Engineer: The target is a cupin domain-containing protein from Streptomyces: MTVRKIVLPPGGTTGWHYHPGRLLVVVDQGVLTHTHADLAVETLTAGNCLVEARGAEHAHIGTNLGDTPLVLHAIYFQPSPESPLAVQVAAPVASDRLAE

The starting binder is this nanobody: QVQLQESGGGLVQAGGSLTLSCAVSGLDYDNYIVGWFRQAPGKEREFVAAINSFTGGTYYTDSVKGRFTISRDNAKNTVFLQMNSLKPEDTAVYYCAARWASIFDVSSSESDYKYWGQGTQVTVSS

Predicted structure:
């Protein structure tokens, strides 16, 4: 179990990524805009939490669209000590929609 | 306030090794980059190596690849630069520096780093 405090300034993002293991994200300050690979969007305010799905099919990005710092506490349940906390990926491409 | 303090510099023979330490205090978040820079007499300060504190990802300038290793401790308050196979051209003042980072950022540019240590001298004799 690994705990991290993450600060995103206004307009900051986590970048697109996925997690090999499960995690809990707690919003301490500000508002988290959480966008999934299917482009579904959740917003979470301070005091709320989110359990994020694991695996490469569940890529997502966290964004601070507000004008104050976003402060997150993340609790990572890694499948092994060697596993990365997060793996960077490219933003989802519209090609899946266009291939329809 | 954010403070960075280098230690571990000194005089060493060519072919020898040194470990530099950078104690980082006052950062109240985990998404930052720590970098090492060096300045030889009469030269501009240059990038040496960096570690992303969140991902553990590392980056090195070409002239130190295979000889230098950047790492951090489990308490995440100290960053190390292990310098092996030292050469006289590695003689410089070594500075550690830190900056805020989006999760996956990497940076070798001096101008991106906001916080700087005072430097520690490394002298490699032939």
């Amino acid at each position: 179990m690994t705990v991290r405090k993450i600060v995103l300034p206004p307009g900051g993002t986590t970048g697109w990524h996925y997690h090999p293991g499960r995690l809990l994200v707690v919003v301490d300050q500000g508002v988290l805009t959480h966008t999934h690979a299917d482009l579904a969007v959740e917003t979470l305010t301070a005091g709320n939490c989110l359990v994020e799905a694991r695996g490469a099919e569940h890529a997502h990005i966290g964004t601070n669209l507000g004008d104050t710092p976003l402060v997150l506490h993340a609790i990572y349940f890694q499948p092994s000590p060697e596993s990365p906390l997060a793996v960077q990926v490219a933003a989802p491409v519209a090609s899946d929609r266009l291939a329809e | 306030q954010v403070q960075l303090q280098e230690s571990g510099g000194g005089l060493v023979q060519a072919g020898g090794s040194l470990t530099l330490s950078c104690a980082v205090s006052g950062l109240d978040y985990d998404n930052y980059i720590v970098g090492w820079f060096r300045q030889a007499p009469g030269k501009e300060r240059e990038f040496v190596a960096a570690i992303n504190s969140f991902t553990g990802g590392t980056y090195y300038t070409d002239s130190v690849k295979g000889r230098f290793t950047i790492s951090r401790d489990n308490a995440k308050n100290t960053v190390f630069l292990q310098m092996n196979s030292l050469k006289p051209e590695d003689t410089a003042v070594y500075y550690c520096a830190a900056r805020w980072a989006s999760i996956f950022d990497v940076s070798s540019s001096e101008s991106d780093y906001k916080y700087w240590g005072q430097g520690t001298q490394v002298t490699v004799s032939s």

Where do they meet?

Analyst: Mainly along the target's strand from Val3 to Leu8 and the following loop, out to His17. Target Tyr76 and the loop from Leu85 to Gln88 complete the site. Numbering is sequential along each chain, not by an antibody scheme. Every structure and effect on binding here is a computational judgement from a prediction model, not a measurement.

Engineer: The starting design is the current lead. Its Phe104, in CDR3, rests against target His17, Ala86, Val87 and Gln88. How does F104G fare in comparison?

Analyst: It is predicted to fare far worse, with no reliable bound arrangement. Glycine has no side chain, so the change probably empties the space where the ring bridges two target loops.

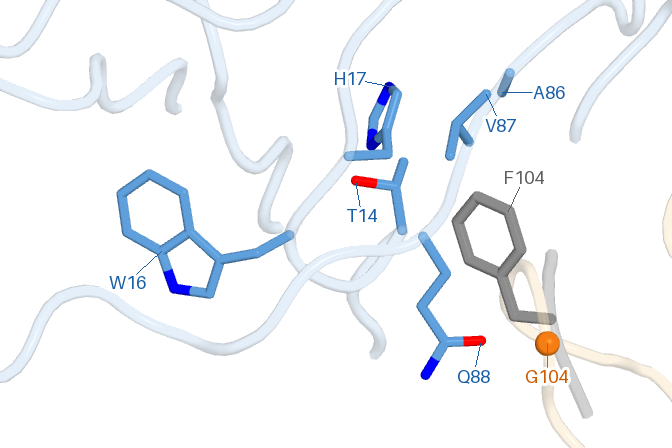
F104G near target Thr14, Trp16, His17 and Ala86 to Gln88, with the old side chain gray, the new residue orange and target residues blue. These views use one predicted model apiece and draw its polar contacts as dashes; only those that persist from model to model count as bonds in the text.

Engineer: In CDR1, Tyr29 touches target Val7, Asp30 lies against target Arg4 and Lys5, and Asn31 touches target Ile6. Asp30 and Asn31 also hydrogen-bond to that strand's backbone. Do Y29W, D30F and N31Y together make a weaker binder?

Analyst: Yes, far weaker in the prediction, and its position becomes uncertain. Three larger aromatics may crowd the strand and displace hydrogen bonds, though their effects can't be separated.

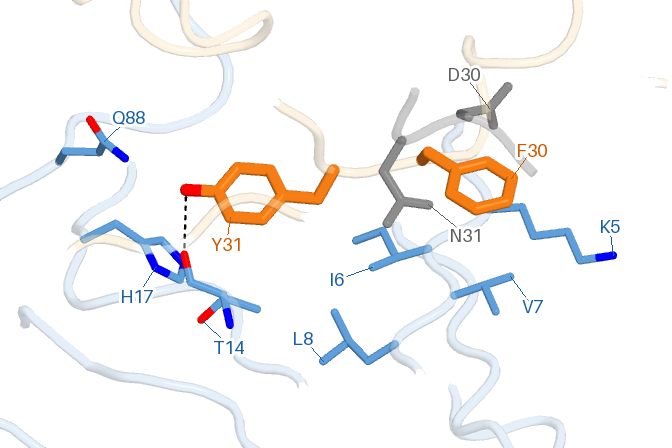
N31Y and D30F beside target Lys5, Ile6, Val7 and Leu8.

Engineer: I need a binder at least as good as the current lead. Does F104R, replacing the ring between target His17 and Val87, clear that bar?

Analyst: No, it is expected to fall far short, and no dependable complex emerges. Arginine is large but charged and flexible, probably a poor substitute for a flat, nonpolar ring.

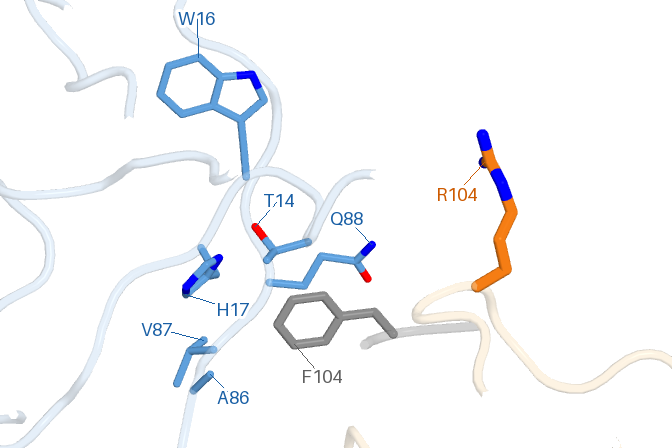
F104R overlaid on the lead's pose, near target His17 and Ala86 to Gln88.

Engineer: Y29F, D30E and F104Y alter the binder's contacts with target Val7, with Arg4 and Lys5, and with the His17 patch, respectively. Is binding better or worse?

Analyst: Far worse, as modelled, with no trustworthy placement. Each change looks mild: a hydroxyl removed, an acid lengthened, a hydroxyl added. That suggests tight geometric demands at one or more of these positions.

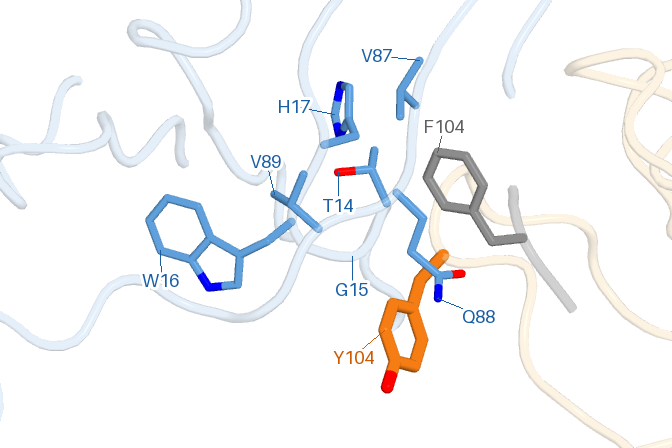
F104Y among target Thr14 to His17 and Val87 to Val89.

Engineer: Binder Asp28 forms a salt bridge with target Lys5. Binder Asn31 and Trp100 hydrogen-bond to the backbone of target Val7. How would you characterise the impact of D28W, N31M and W100Y on the bound state?

Analyst: The computed bound state is greatly destabilised, leaving the new contacts unclear. Losing the charge pair while disturbing both bonds to Val7 is a plausible cause.

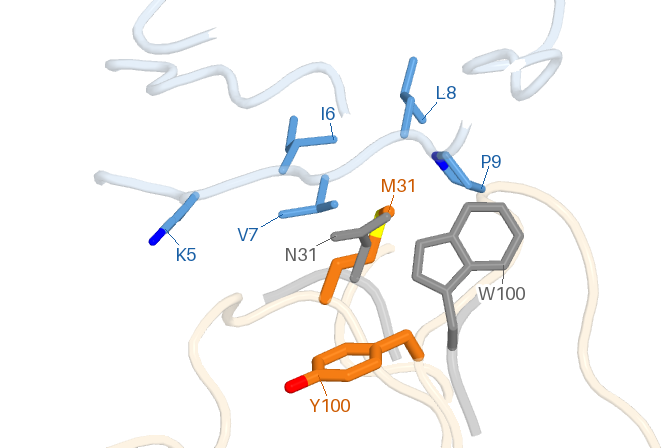
N31M and W100Y overlaid on the lead's pose, along target Lys5 to Pro9.

Engineer: Binder Tyr29 leans on target Val7. What happens to binding if we go with Y29I alone?

Analyst: Predicted binding gets much weaker, and the nanobody has no clear seat. Isoleucine is hydrophobic but shorter and branched near the backbone, so the ring's reach or shape probably matters.

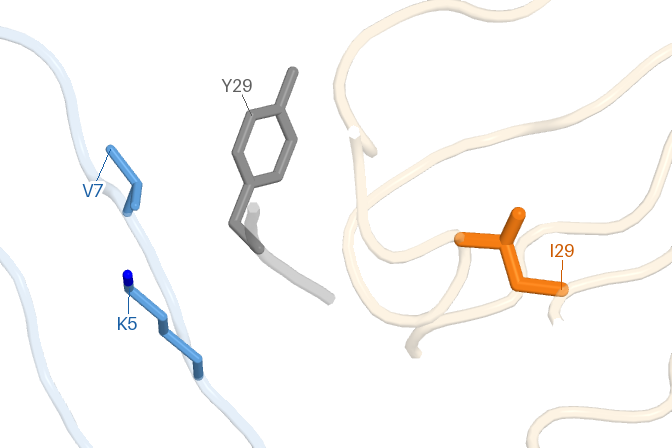
Y29I overlaid on the lead's pose, beside target Lys5 and Val7.

Engineer: Binder Asp30 meets target Arg4 and Lys5, Trp100 covers target Leu8 and Pro9, and Ser102 hydrogen-bonds to the backbone of target Thr13. How does a candidate with D30F, W100M and S102E fare?

Analyst: Far worse, by prediction, without a credible docking. The changes may strip hydrogen bonds from CDR1 and CDR3 at once, but none can be singled out.

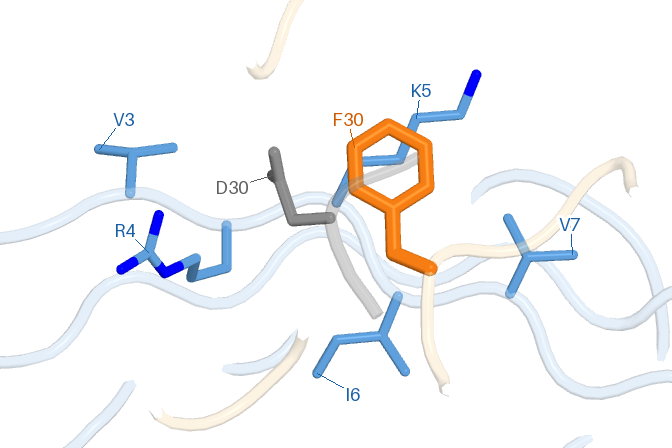
D30F against the target strand from Val3 to Val7.

Engineer: Does D30N, at the binder aspartate that touches target Arg4 and Lys5, weaken binding?

Analyst: Yes, it is predicted to be far weaker. Asn30 keeps the hydrogen bonds to the Lys5 backbone and still touches Arg4, but its packing against Lys5 goes. Binder Tyr29 now touches Lys5, and binder Ser102 loses its bond to target Thr13. Asparagine is nearly the same shape as aspartate, so the likely loss is the negative charge beside two basic residues.

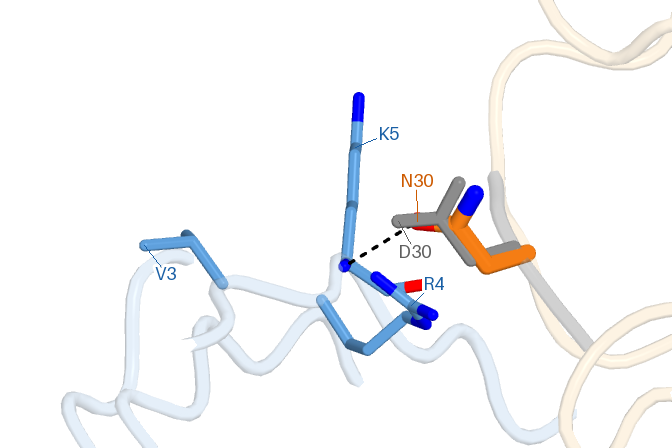
D30N beside target Val3, Arg4 and Lys5.

Engineer: Binder Ile103 sits against target Ile6 and Thr14. Does I103N at least match the current lead?

Analyst: No, it falls far short in the model, which offers no firm binding geometry. A polar amide probably pays to shed water here without replacing the nonpolar contact.

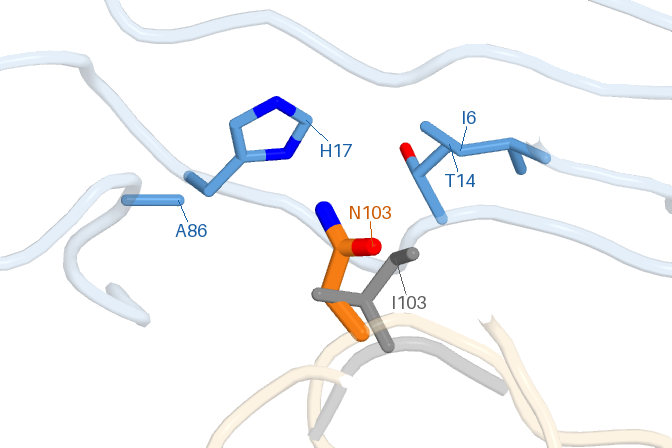
I103N near target Ile6, Thr14, His17 and Ala86.

Engineer: Phe54, in CDR2, nestles among target Arg4, Ile6, Tyr76 and Leu85. Binder Tyr29 covers target Val7, and Phe104 the His17 patch. Tell me whether Y29D, F54W and F104L leave binding better or worse.

Analyst: Much worse, computationally, with the complex left unresolved. Two rings disappear and another grows, which could spoil the fit in three places. This doesn't show whether Trp54 alone is tolerated.

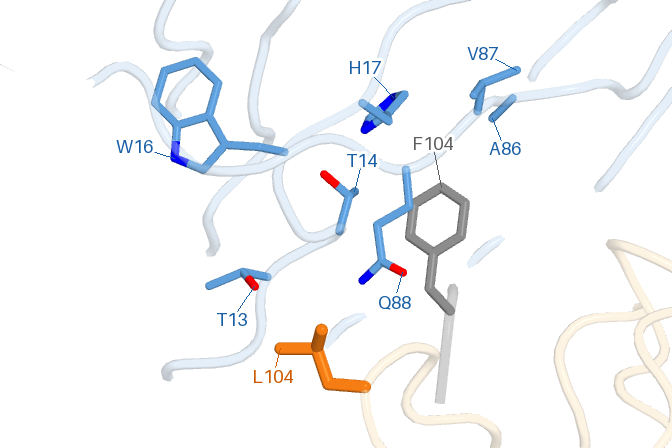
F104L overlaid on the lead's pose, near target Trp16, His17 and Ala86 to Gln88.

Engineer: How does D30L, replacing the binder's acid beside target Arg4 and Lys5, affect the bound state?

Analyst: The modelled bound state is strongly destabilised, and no contacts can be read reliably. Leucine offers neither charge nor side-chain hydrogen bonds. Together with D30N, this points to a need for the carboxylate.

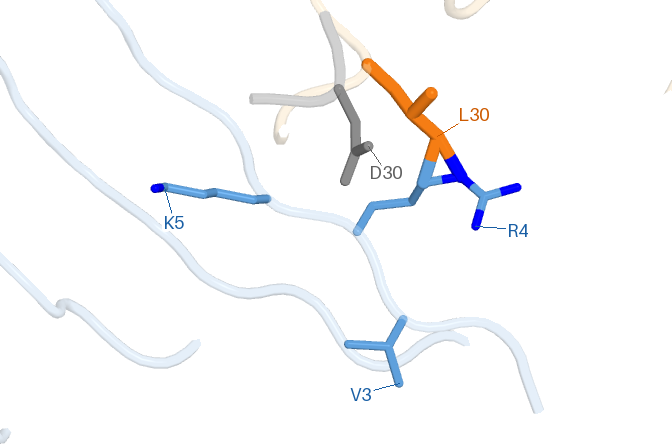
D30L beside target Val3, Arg4 and Lys5.

Engineer: Binder Trp100 bonds to the backbone of target Val7 and lies over Leu8 and Pro9. What happens with W100Y alone?

Analyst: Expected binding gets much weaker. Tyr100 keeps only the Pro9 contact. Binder Tyr29 gains a contact with target Lys5, but Asp30 stops packing there, Ser102 loses its bond to target Thr13, and Ile103 leaves target Ile6. The indole seems to supply both breadth and a well-placed NH donor, which may steady its neighbours.

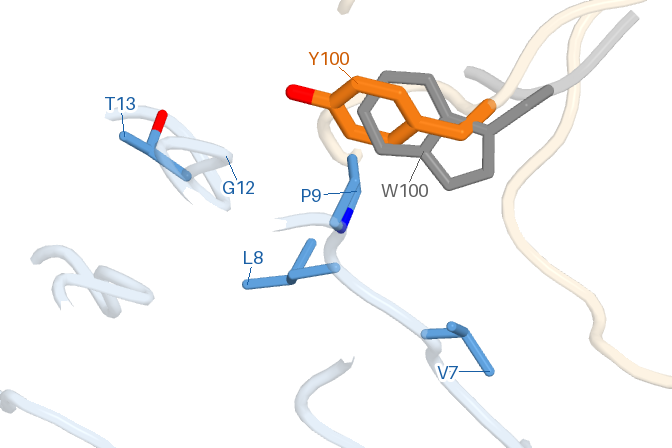
W100Y near target Val7, Leu8, Pro9, Gly12 and Thr13.

Engineer: Y29F, S102G and I103V change the binder residues meeting target Val7, the Thr13 backbone, and Ile6 and Thr14, respectively. How does that candidate fare?

Analyst: It is predicted to fare far worse, with no settled orientation. Each side chain is trimmed only a little, so small losses may add up, or glycine may loosen CDR3.

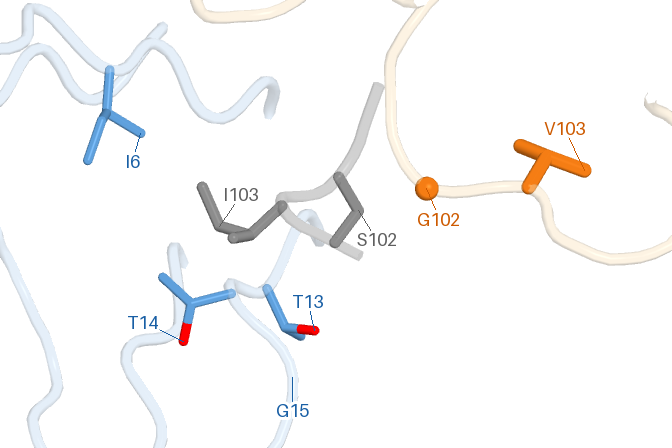
I103V and S102G overlaid on the lead's pose, near target Ile6 and Thr13 to Gly15.

Engineer: Thr55, in CDR2, makes no persistent contact with the target. Does T55S make the binder weaker?

Analyst: No, it is predicted to be stronger, and this candidate becomes the current lead. Ser55 makes no persistent contact either, so the contacts don't explain the gain. Removing a methyl group next to binder Phe54 might help the loop settle.

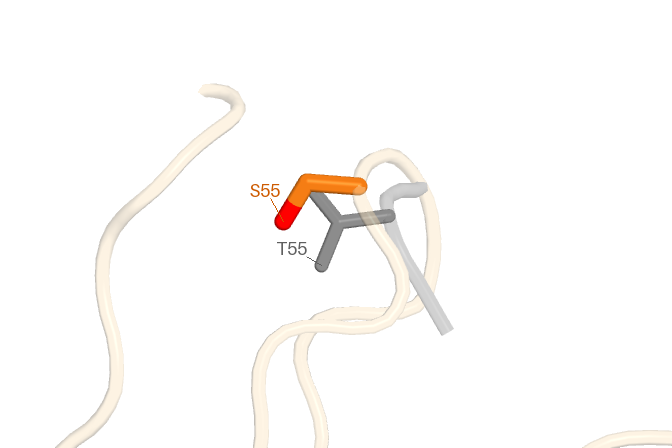
T55S, with no target residue close enough to be drawn.

Engineer: With Ser55 carried forward, take binder Asn31, which touches target Ile6 and bonds to the Val7 backbone. Is N31P at least as good as the current lead?

Analyst: No, its computed binding falls far short, and its placement is doubtful. Proline cannot donate a hydrogen bond and restricts the backbone, so it probably disrupts how CDR1 follows the target strand.

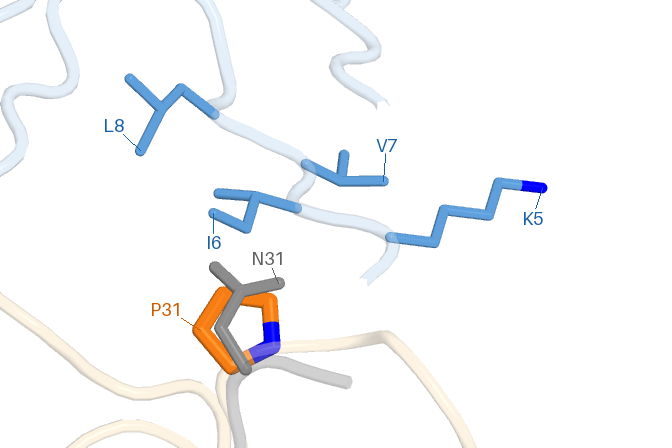
N31P overlaid on the lead's pose, beside target Lys5 to Leu8.

Engineer: In the current lead's CDR3, Ile103 touches only target Thr14, while Arg99 and Lys114 have no lasting target contact. Do R99G, I103L and K114A leave binding better or worse?

Analyst: Better, by prediction, so all three join Ser55 in the current lead. Leu103 touches target Ile6 and Thr14 and forms a backbone-to-backbone hydrogen bond with Thr14. Binder Ser102 trades its bond to target Thr13 for packing against Thr14, and binder Arg72 no longer sits close to the like charge of target Arg4. Gly99 and Ala114 still make no lasting contact.

Leucine's shape may seat the loop more snugly, and removing two positive charges may suit a site bearing Arg4 and Lys5. The changes arrive together, so none earns the credit alone.

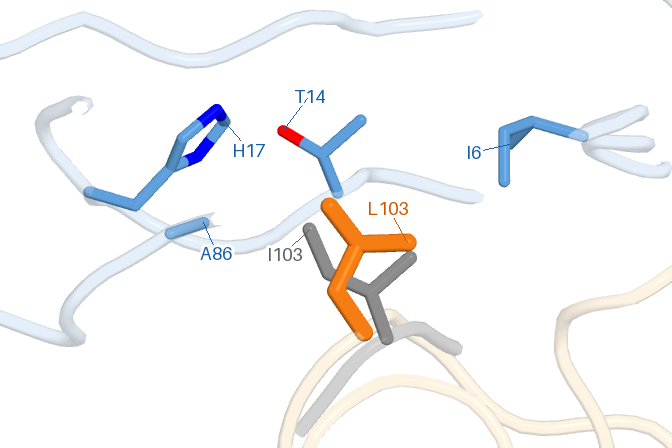
I103L near target Ile6, Thr14, His17 and Ala86.

Engineer: Binder Asp28 pairs with target Lys5, Asp30 touches target Arg4 and bonds to the Lys5 backbone, and Leu103 meets target Ile6 and Thr14. What do D28W, D30T and L103S do to the bound state?

Analyst: It is heavily destabilised in the prediction, with no convincing arrangement, so the current lead stays. Removing both acids and a nonpolar contact probably weakens the hold of CDR1 and CDR3 together.

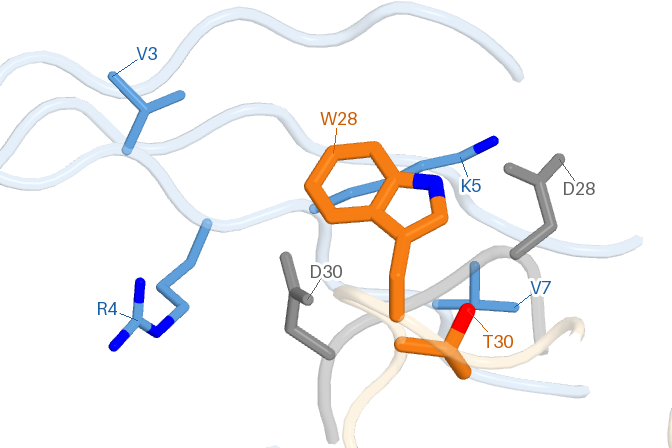
D30T and D28W overlaid on the lead's pose, near target Val3, Arg4, Lys5 and Val7.

Engineer: Which design comes out best overall?

Analyst: The one carrying T55S, R99G, I103L and K114A. It is predicted to bind far better than the start, with a confidently modelled interface. Its sequence is: QVQLQESGGGLVQAGGSLTLSCAVSGLDYDNYIVGWFRQAPGKEREFVAAINSFSGGTYYTDSVKGRFTISRDNAKNTVFLQMNSLKPEDTAVYYCAAGWASLFDVSSSESDYAYWGQGTQVTVSS

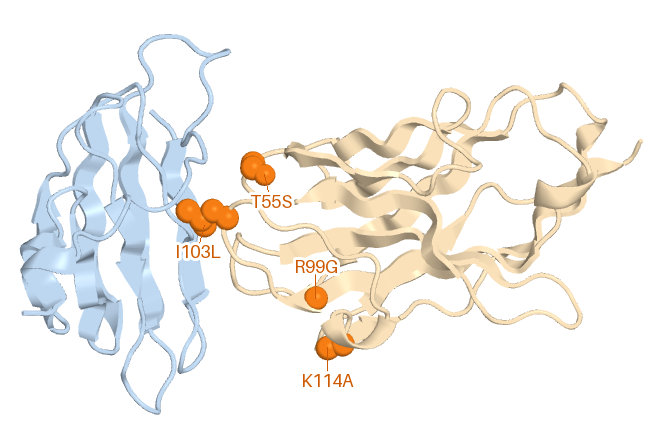
The whole final complex, with the target pale blue, the binder pale orange and the side chains that differ from the start as orange spheres.

Engineer: What does this target want from a binder?

Analyst: The predictions favor an acidic CDR1 that hydrogen-bonds along the target strand. Binder Asp28 pairs with target Lys5, Asp30 sits by target Arg4 and bonds to the Lys5 backbone, and Asn31 bonds to the backbone of target Val7. The case for charge is clearest at position 30, since Asp28 never changes alone.

They also favor particular aromatics on the binder: Tyr29 against target Val7, Trp100 across target Leu8 and Pro9, and Phe104 between target His17 and Ala86 to Gln88. Binder Phe54 fills the patch around target Ile6, Tyr76 and Leu85, though its contribution isn't isolated. Position 103 suits a sizeable aliphatic side chain, with leucine in the best design.

They disfavor neutralising Asp30, proline at 31, a polar residue at 103, and swapping those rings as in Y29I, W100Y, F104G or F104R. Even similar-looking replacements can be costly. The predicted gains keep the interface's chemistry intact and include smaller side chains at positions outside direct contact.